Biochemist: The target is an anti-anti-sigma factor from Thermomonosporaceae.

Target sequence: MTVWRITDGEGGLDSGARAAAPRYDIVEHDTALLRIAAASASPRLQMSGEIDVSNAPDVGNALHAAQARMPGDLHVDLTAVEFVDVAGLRAFTKAARDLDEHGRLLVLHAVSPHIDRLFAMIGWHTSPGLQIHCRPRR

Starting nanobody, numbered sequentially along the chain: EVQLVESGGGLVQAGGSLGLSCSASGLISSIESTGWYRQAPGKQREFVARIRSDGSIKYADTVKGRFTISRDNAKNTVYLQMNSLKPEDTAVYYCSSVLYSAPRYWGQGTLVTVSS

Structure prediction before any mutation:
Amino acid sequence: MTVWRITDGEGGLDSGARAAAPRYDIVEHDTALLRIAAASASPRLQMSGEIDVSNAPDVGNALHAAQARMPGDLHVDLTAVEFVDVAGLRAFTKAARDLDEHGRLLVLHAVSPHIDRLFAMIGWHTSPGLQIHCRPRR
Amino acid sequence: EVQLVESGGGLVQAGGSLGLSCSASGLISSIESTGWYRQAPGKQREFVARIRSDGSIKYADTVKGRFTISRDNAKNTVYLQMNSLKPEDTAVYYCSSVLYSAPRYWGQGTLVTVSS
């Protein structure tokens, strides 16, 4: 199984080669609706489930904690996230704006086509500090 | 592919000035922003300044008022003018560029040493 590789941060990871999966050893949020885990060794998070107004603050808090813990661009694996409402989108754009103030990016990986279209429809895909990478086919 | 080459590093006395340059080559039309970062021995790399393709600029609080970032689009070069240098500004300075939907690129770094 191919794991998404985050190409920025410590150690100069190679974007063209397969790498070991990040260890997500910090649990930031864990409910029936949404799980958020962070890596202690790199500026990476993984989210699974659905993001809406009920948990968007938890997304924001997890992003804030991760950016404070490690330098470099912050990477979020959204492979297992199929739904995000406007409150969730705003949590991401706010975090991206905060990171941009310090020359850092928020990089969203494996964004579903639906979520990508939502960002584009409201014009937030070009938010300062935000970079969106859509899911590969299959 | 983008290549970034820094120049202008060296030894300078405290209170002095130094100008750094970052020349970009390759697929430079895709560059969305270029910035300067520095790493002192035993410390984490930290942000210094960046300039976006739309001209907007940000500085770290520690350098505001002393450092100036600028860009010459005709030469594909981004500059960092450093004035009122302090010993704590001693570091390897890296140029970095961000592209749309591509990895961040880094230069090799140039050493700046500020002596008392």
């Amino acid at each position: 199984m191919t794991v998404w590789r985050i190409t920025d941060g410590e150690g100069g990871l190679d974007s063209g080669a397969r790498a070991a999966a990040p260890r997500y050893d910090i649990v930031e949020h864990d409910t029936a609706l949404l799980r958020i885990a962070a890596a202690s060794a790199s500026p990476r998070l993984q989210m699974s489930g659905e993001i809406d107004v009920s948990n968007a603050p938890d997304v924001g808090n997890a992003l804030h904690a991760a950016q404070a813990r490690m330098p470099g661009d912050l990477h979020v694996d959204l492979t297992a996230v199929e739904f995000v409402d406007v409150a969730g989108l705003r949590a991401f754009t706010k975090a991206a704006r905060d990171l941009d103030e310090h020359g850092r990016l928020l990089v969203l990986h494996a964004v579903s086509p639906h979520i990508d279209r939502l960002f584009a429809m409201i014009g937030w895909h070009t938010s300062p500090g935000l970079q969106i990478h859509c899911r590969p086919r299959r | 592919e983008v290549q970034l080459v820094e120049s202008g590093g060296g030894l300078v006395q405290a209170g002095g000035s130094l100008g750094l340059s970052c020349s970009a080559s390759g697929l430079i039309s895709s560059i969305e922003s270029t910035g300067w970062y520095r790493q002192a021995p035993g410390k984490q790399r930290e942000f210094v300044a960046r300039i976006r393709s739309d001209g907007s600029i940000k500085y770290a609080d520690t350098v505001k008022g002393r450092f100036t970032i600028s860009r010459d689009n005709a030469k594909n070069t981004v500059y960092l003018q450093m004035n009122s240098l302090k010993p704590e500004d001693t570091a390897v300075y890296y140029c970095s560029s961000v592209l749309y939907s591509a990895p961040r690129y880094w230069g090799q770094g140039t050493l700046v040493t500020v002596s008392s």

Structural biologist: Every structure and binding verdict here is computed, not measured.

Biochemist: Would you rate the binder substitution Glu32Lys as positive, negative or null for affinity?

Structural biologist: Null, by prediction. In CDR1, Glu32 has no stable partner, whereas lysine hydrogen-bonds to the backbone of target Ser127 and Leu130. The new bonds bring no clear benefit, so the starting nanobody remains our template.

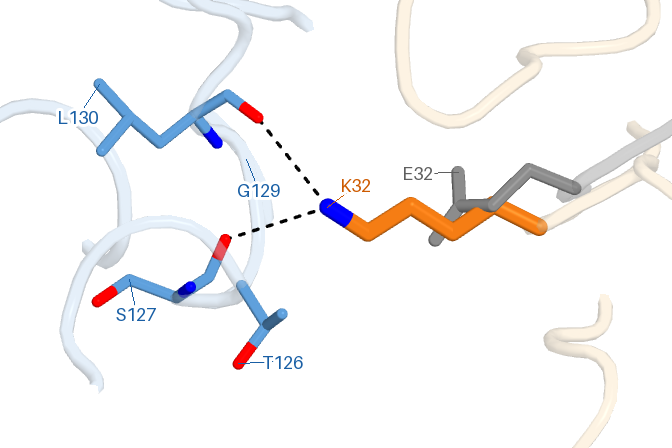
Glu32Lys beside target Ser127 and Leu130, with the old side chain gray, the new one orange and target residues blue. Here and below, any dashes link polar atoms that lie close in one sampled model; only those that persist from model to model count as bonds in the text.

Biochemist: With Arg52Leu/Leu99Tyr, is binding tightened or loosened?

Structural biologist: Greatly loosened, the prediction says. In the template, CDR2 Arg52 grazes target Asp100, Pro128 and Gly129, and CDR3 Leu99 makes a backbone hydrogen bond to target Gln131. The new design cannot be placed reliably, and neither substitution can be blamed alone.

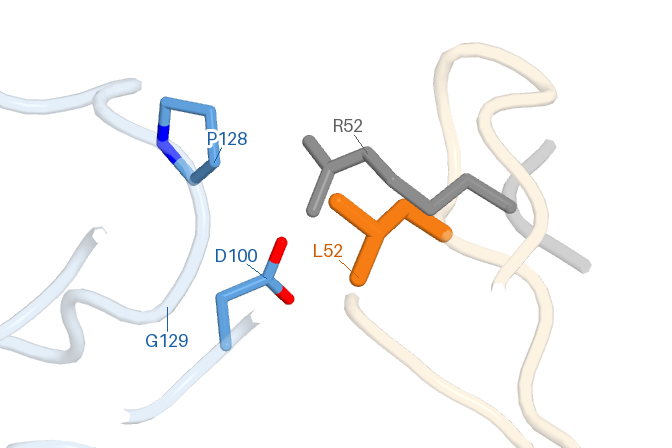
Arg52Leu near target Asp100, Pro128 and Gly129.

Biochemist: Tighter or looser after Ser30Arg/Lys58Arg?

Structural biologist: Neither, as modelled. CDR1 position 30 finds no lasting partner either way. In CDR2, Arg58 still rests against target Glu101 but lacks lysine's salt bridge, and the binder shifts. That bridge seems dispensable; the template stays.

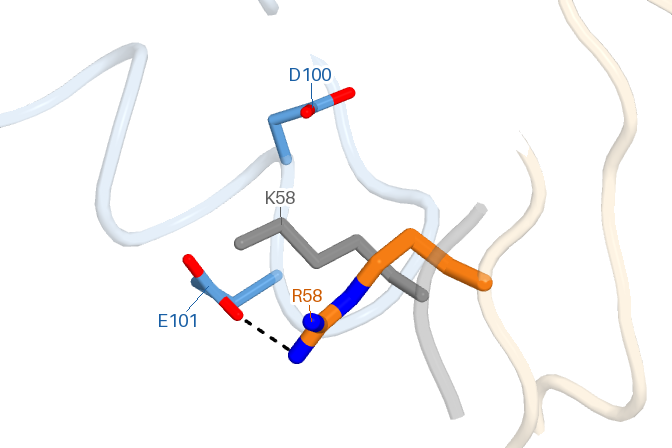
Lys58Arg with target Asp100 and Glu101.

Biochemist: Is Glu32Lys/Leu99Phe/Ser101Thr likely to strengthen binding?

Structural biologist: Yes, a gain is predicted, and this becomes the template. Lys32 again bonds to the target backbone, and Phe99 keeps the backbone bond to target Gln131. Where Ser101 only brushes the target strand, Thr101 makes a backbone hydrogen bond to its His133, in a shifted pose. Since Glu32Lys alone is neutral, the CDR3 pair probably contributes.

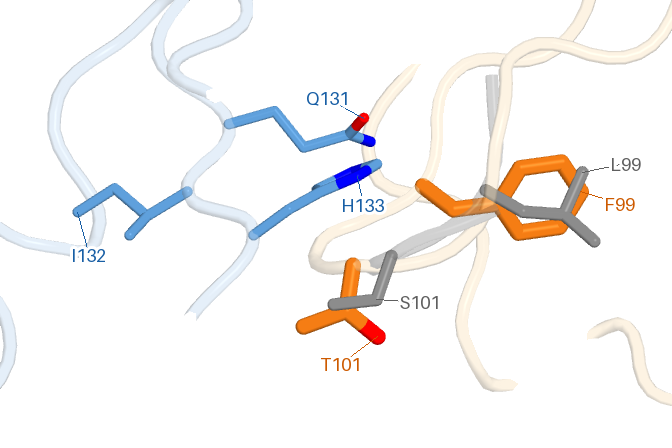
Ser101Thr and Leu99Phe along target Gln131, Ile132 and His133.

Biochemist: Positive, negative or null for Tyr100Val/Arg104Tyr?

Structural biologist: Strongly negative for predicted affinity, with no dependable pose. Binder Tyr100 only skims target Gln131, but Arg104, also in CDR3, forms a salt bridge with target Asp73 and a hydrogen bond to the target's Gly103 backbone. Losing that charge is a plausible cause, though the substitutions aren't separated.

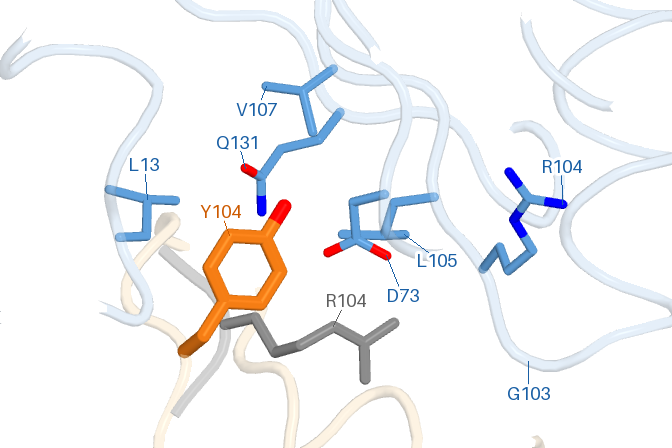
Arg104Tyr laid onto the template's pose, near target Asp73, Gly103 and Leu105.

Biochemist: Does Arg52Tyr alone tighten or loosen binding?

Structural biologist: It is expected to loosen it sharply. In this template, Arg52 pairs with target Asp100 and lies against target Pro128. Tyrosine cannot supply that salt bridge, which may be why no convincing complex emerges in this background.

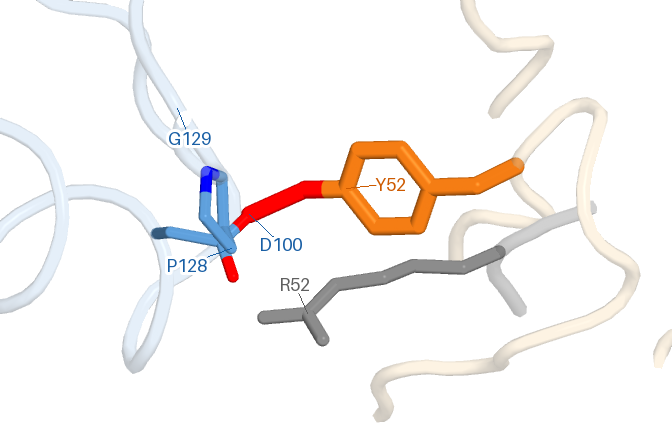
Arg52Tyr beside target Asp100, Pro128 and Gly129.

Biochemist: Tighter or looser with Lys32Tyr/Arg52Ile/Val98Thr?

Structural biologist: Far looser, by prediction. The design gives up lysine's bonds to the target backbone and arginine's bridge to target Asp100, and puts a hydroxyl where CDR3 Val98 meets the hydrophobic target Leu105. Any of these could hurt, and there is no trustworthy pose to consult.

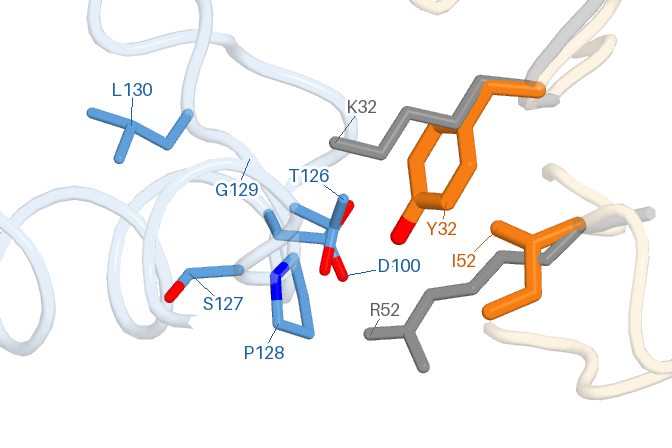
Lys32Tyr and Arg52Ile laid onto the template's pose, with target Asp100, Ser127, Pro128 and Leu130.

Biochemist: Is Phe99Leu/Pro103Leu likely to improve binding?

Structural biologist: No, it is predicted to weaken it. The binder sits differently, position 99 loses its backbone bond to target Gln131, and Leu103 just reaches target Val86, where proline has no regular contact. Either substitution might alter how CDR3 presents its backbone.

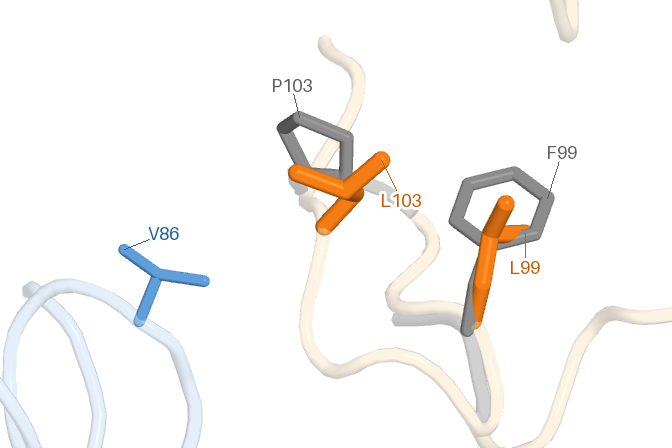
Pro103Leu and Phe99Leu with target Val86, the old binder laid onto the new pose.

Biochemist: How would you rate Lys32Arg for affinity?

Structural biologist: Positive in the prediction, so it enters the template. Arginine keeps the hydrogen bonds to the backbone of target Ser127 and Leu130 and adds one at Thr126. Its broad guanidinium group can reach several carbonyls, which probably helps here, although the binder shifts and its Arg104 loses packing against target Asp73.

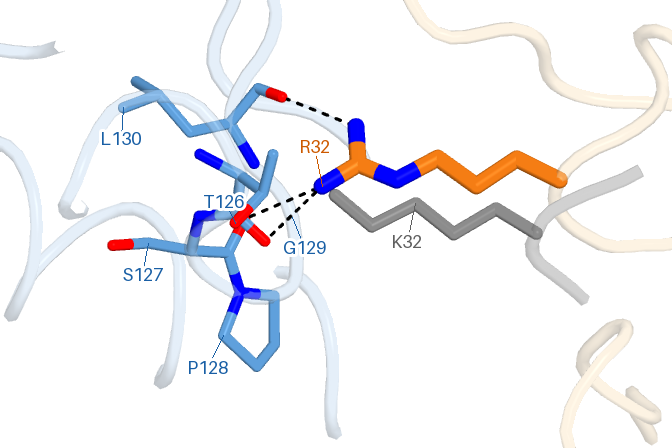
Lys32Arg among target Thr126, Ser127 and Leu130.

Biochemist: With Arg32Lys/Arg52Tyr/Ala102Arg, is binding tightened or loosened?

Structural biologist: Much loosened, as computed. Lys32 drops the bond to target Thr126, and Tyr52 replaces the salt bridge to target Asp100 with a hydrogen bond and packing. CDR3 position 102 keeps its backbone bond to target Gln131, while framework Trp106 leaves target Trp4. The diminished polar contacts may contribute to the loss.

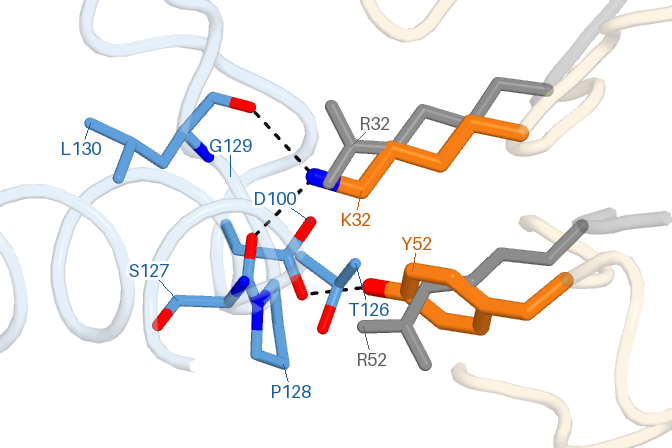
Arg32Lys and Arg52Tyr with target Asp100, Thr126, Ser127 and Leu130.

Biochemist: Tighter or looser after Ser33Tyr/Ala102Arg?

Structural biologist: Tighter, by prediction, and both are carried forward. CDR1 Ser33 has no consistent contact, but the longer tyrosine hydrogen-bonds to the backbone of target Gly103. Arg102 makes the same backbone bond as alanine. Tyrosine's reach may explain the gain, though this design doesn't isolate it, and some packing against target Pro128 and Trp4 is lost.

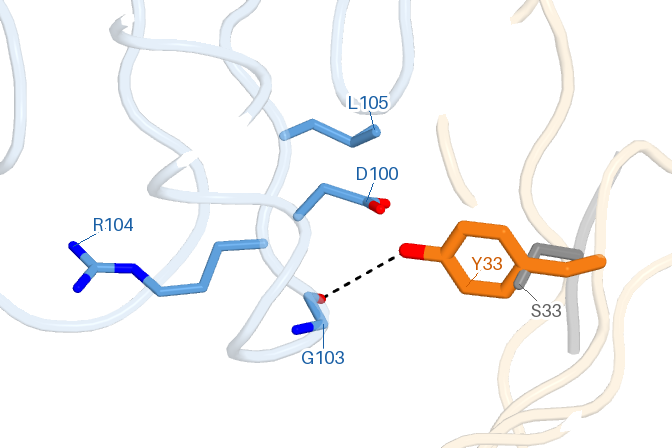
Ser33Tyr near target Asp100, Gly103 and Leu105.

Biochemist: Is Arg32Lys/Arg52Tyr likely to strengthen binding on this template?

Structural biologist: Yes, predicted binding improves, making this the template. Lys32 bonds to the backbone of target His125, Ser127 and Leu130 and leans on Thr126. Tyr52 gives up the bridge to target Asp100 and makes only glancing contact. As the binder shifts, its Tyr33 leaves target Gly103 to hydrogen-bond with Asp100 and the Gly129 backbone and to lie against Pro128.

Only Tyr33 distinguishes this from the much poorer Arg32Lys/Arg52Tyr/Ala102Arg design. I infer that it makes Arg52 dispensable by taking over at target Asp100.

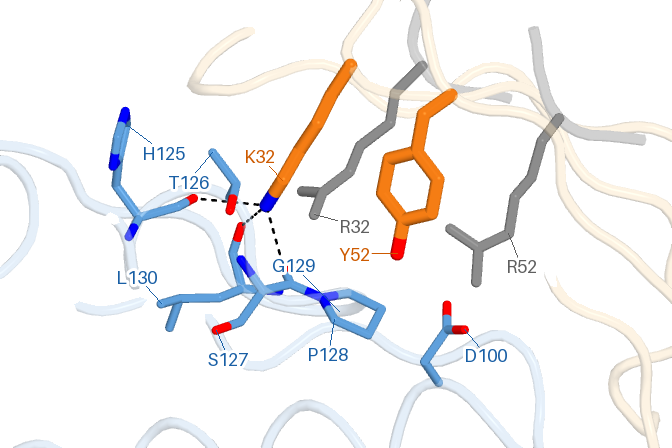
Arg32Lys and Arg52Tyr with target Asp100 and the stretch from His125 to Leu130.

Biochemist: Positive, negative or null for Lys32Glu?

Structural biologist: Very negative, as modelled, and the binder finds no settled position. Glutamate cannot donate lysine's hydrogen bonds and would face the target's carbonyl oxygens with a negative charge. The two residues fare alike in the starting nanobody, so this interface seems to have come to depend on a donor here.

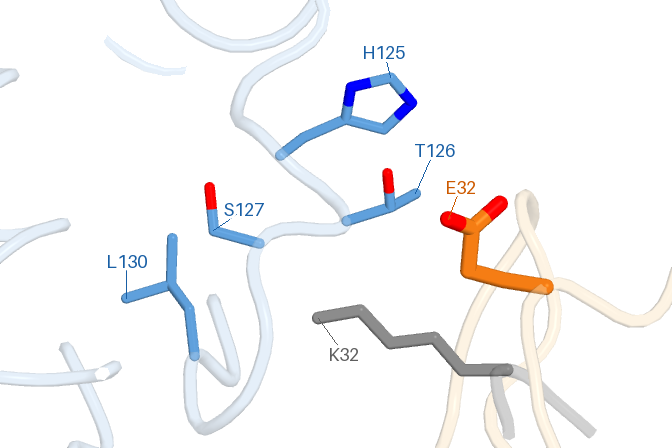
Lys32Glu beside target His125, Thr126, Ser127 and Leu130.

Biochemist: Does Arg50Asn/Thr101Ser/Arg104Lys tighten or loosen binding?

Structural biologist: It is predicted to loosen it greatly, leaving the pose uncertain. In the template, CDR2 Arg50 and CDR3 Arg104 both form salt bridges with target Asp100, and Thr101 sits against target His133. Asparagine removes a charge, serine a methyl group, and lysine keeps the charge with fewer hydrogen-bond donors. Their separate costs are unknown.

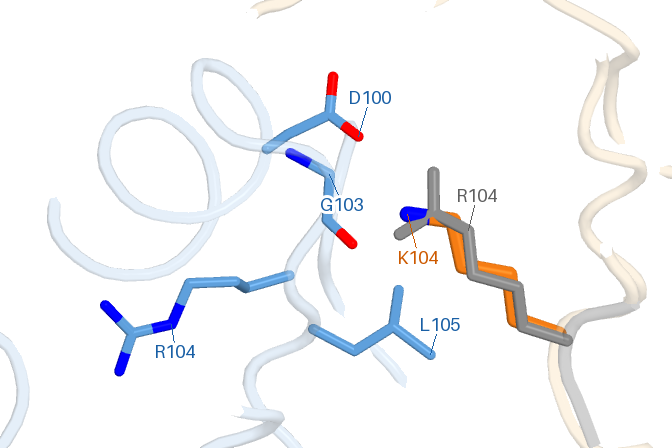
Arg104Lys laid onto the template's pose, near target Asp100, Gly103 and Leu105.

Biochemist: Tighter or looser with Lys32Glu/Phe99Leu/Arg102Ala?

Structural biologist: Far looser is the expectation, with no reliable complex. Lys32Glu already does comparable damage alone, presumably by removing the bonds to the target backbone. We therefore learn little about Phe99 and Arg102, which both make backbone bonds to target Gln131 in the template.

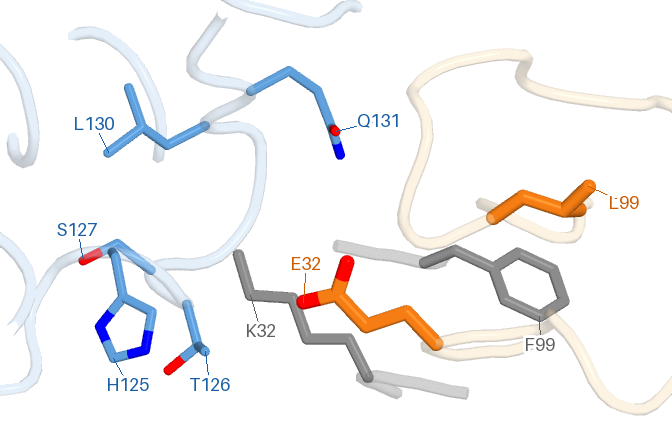
Lys32Glu and Phe99Leu with target His125, Ser127, Leu130 and Gln131.

Biochemist: Is Thr101Val/Arg104Gln likely to strengthen binding?

Structural biologist: No, predicted binding falls steeply and the pose is unresolved. Valine keeps threonine's branched shape beside target His133 but lacks its hydroxyl. Glutamine cannot reproduce arginine's salt bridge to target Asp100 and may be too short to reach target Gly103 and Leu105. Either could matter.

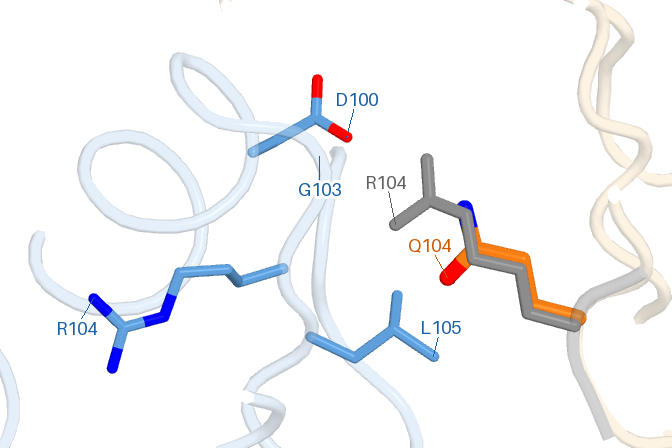
Arg104Gln laid onto the template's pose, beside target Asp100, Gly103 and Leu105.

Biochemist: How does Arg102Ile rate for affinity?

Structural biologist: Strongly negative, by prediction. Isoleucine retains the backbone hydrogen bond to target Gln131, so the contacts don't explain the drop.

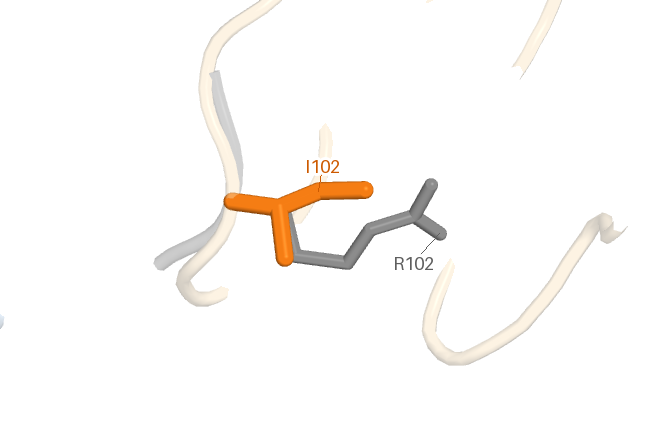
Arg102Ile with the old binder laid onto the new pose and no target residue near enough to draw.

Biochemist: With Tyr33Asn/Tyr52Gln/Arg104Ile, is binding tightened or loosened?

Structural biologist: Severely loosened, as computed, without a credible pose. Tyr52 has little contact to lose, but Tyr33 and Arg104 both hold target Asp100. Asparagine lacks tyrosine's reach and ring, and isoleucine has no charge, so those two substitutions are the likelier causes.

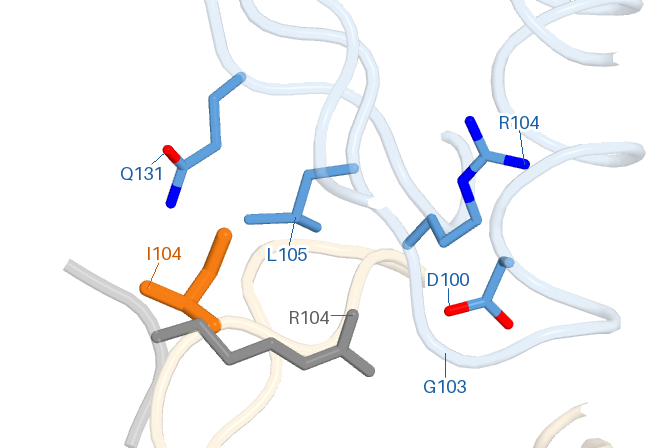
Arg104Ile laid onto the template's pose, with target Asp100, Gly103, Leu105 and Gln131.

Biochemist: Which design is best overall?

Structural biologist: The one carrying Glu32Lys/Ser33Tyr/Arg52Tyr/Leu99Phe/Ser101Thr/Ala102Arg. It is predicted to bind far better than the start, with a confidently modelled interface.

Its sequence: EVQLVESGGGLVQAGGSLGLSCSASGLISSIKYTGWYRQAPGKQREFVARIYSDGSIKYADTVKGRFTISRDNAKNTVYLQMNSLKPEDTAVYYCSSVFYTRPRYWGQGTLVTVSS

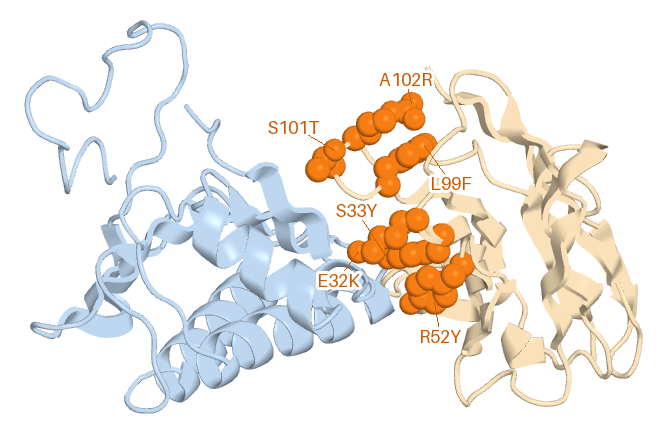
The whole final complex, with the target pale blue, the binder pale orange and side chains that differ from the start as orange spheres.

Biochemist: What does this target want from a binder?

Structural biologist: The predictions favor surrounding target Asp100 with arginines at binder positions 50 and 104 and a tyrosine at 33, whose ring also meets target Pro128. At binder position 32 they favor a positive hydrogen-bond donor, lysine or arginine, facing the target backbone from His125 to Leu130. In CDR3, they favor Phe99, Thr101 and Arg102, making backbone bonds to the target strand at Gln131 and His133.

On this interface they disfavor glutamate at binder position 32 and isoleucine at 102. Every design replacing binder Arg104 fares much worse, though always alongside other substitutions. Binder Arg52 is best kept unless Tyr33 is there to engage target Asp100.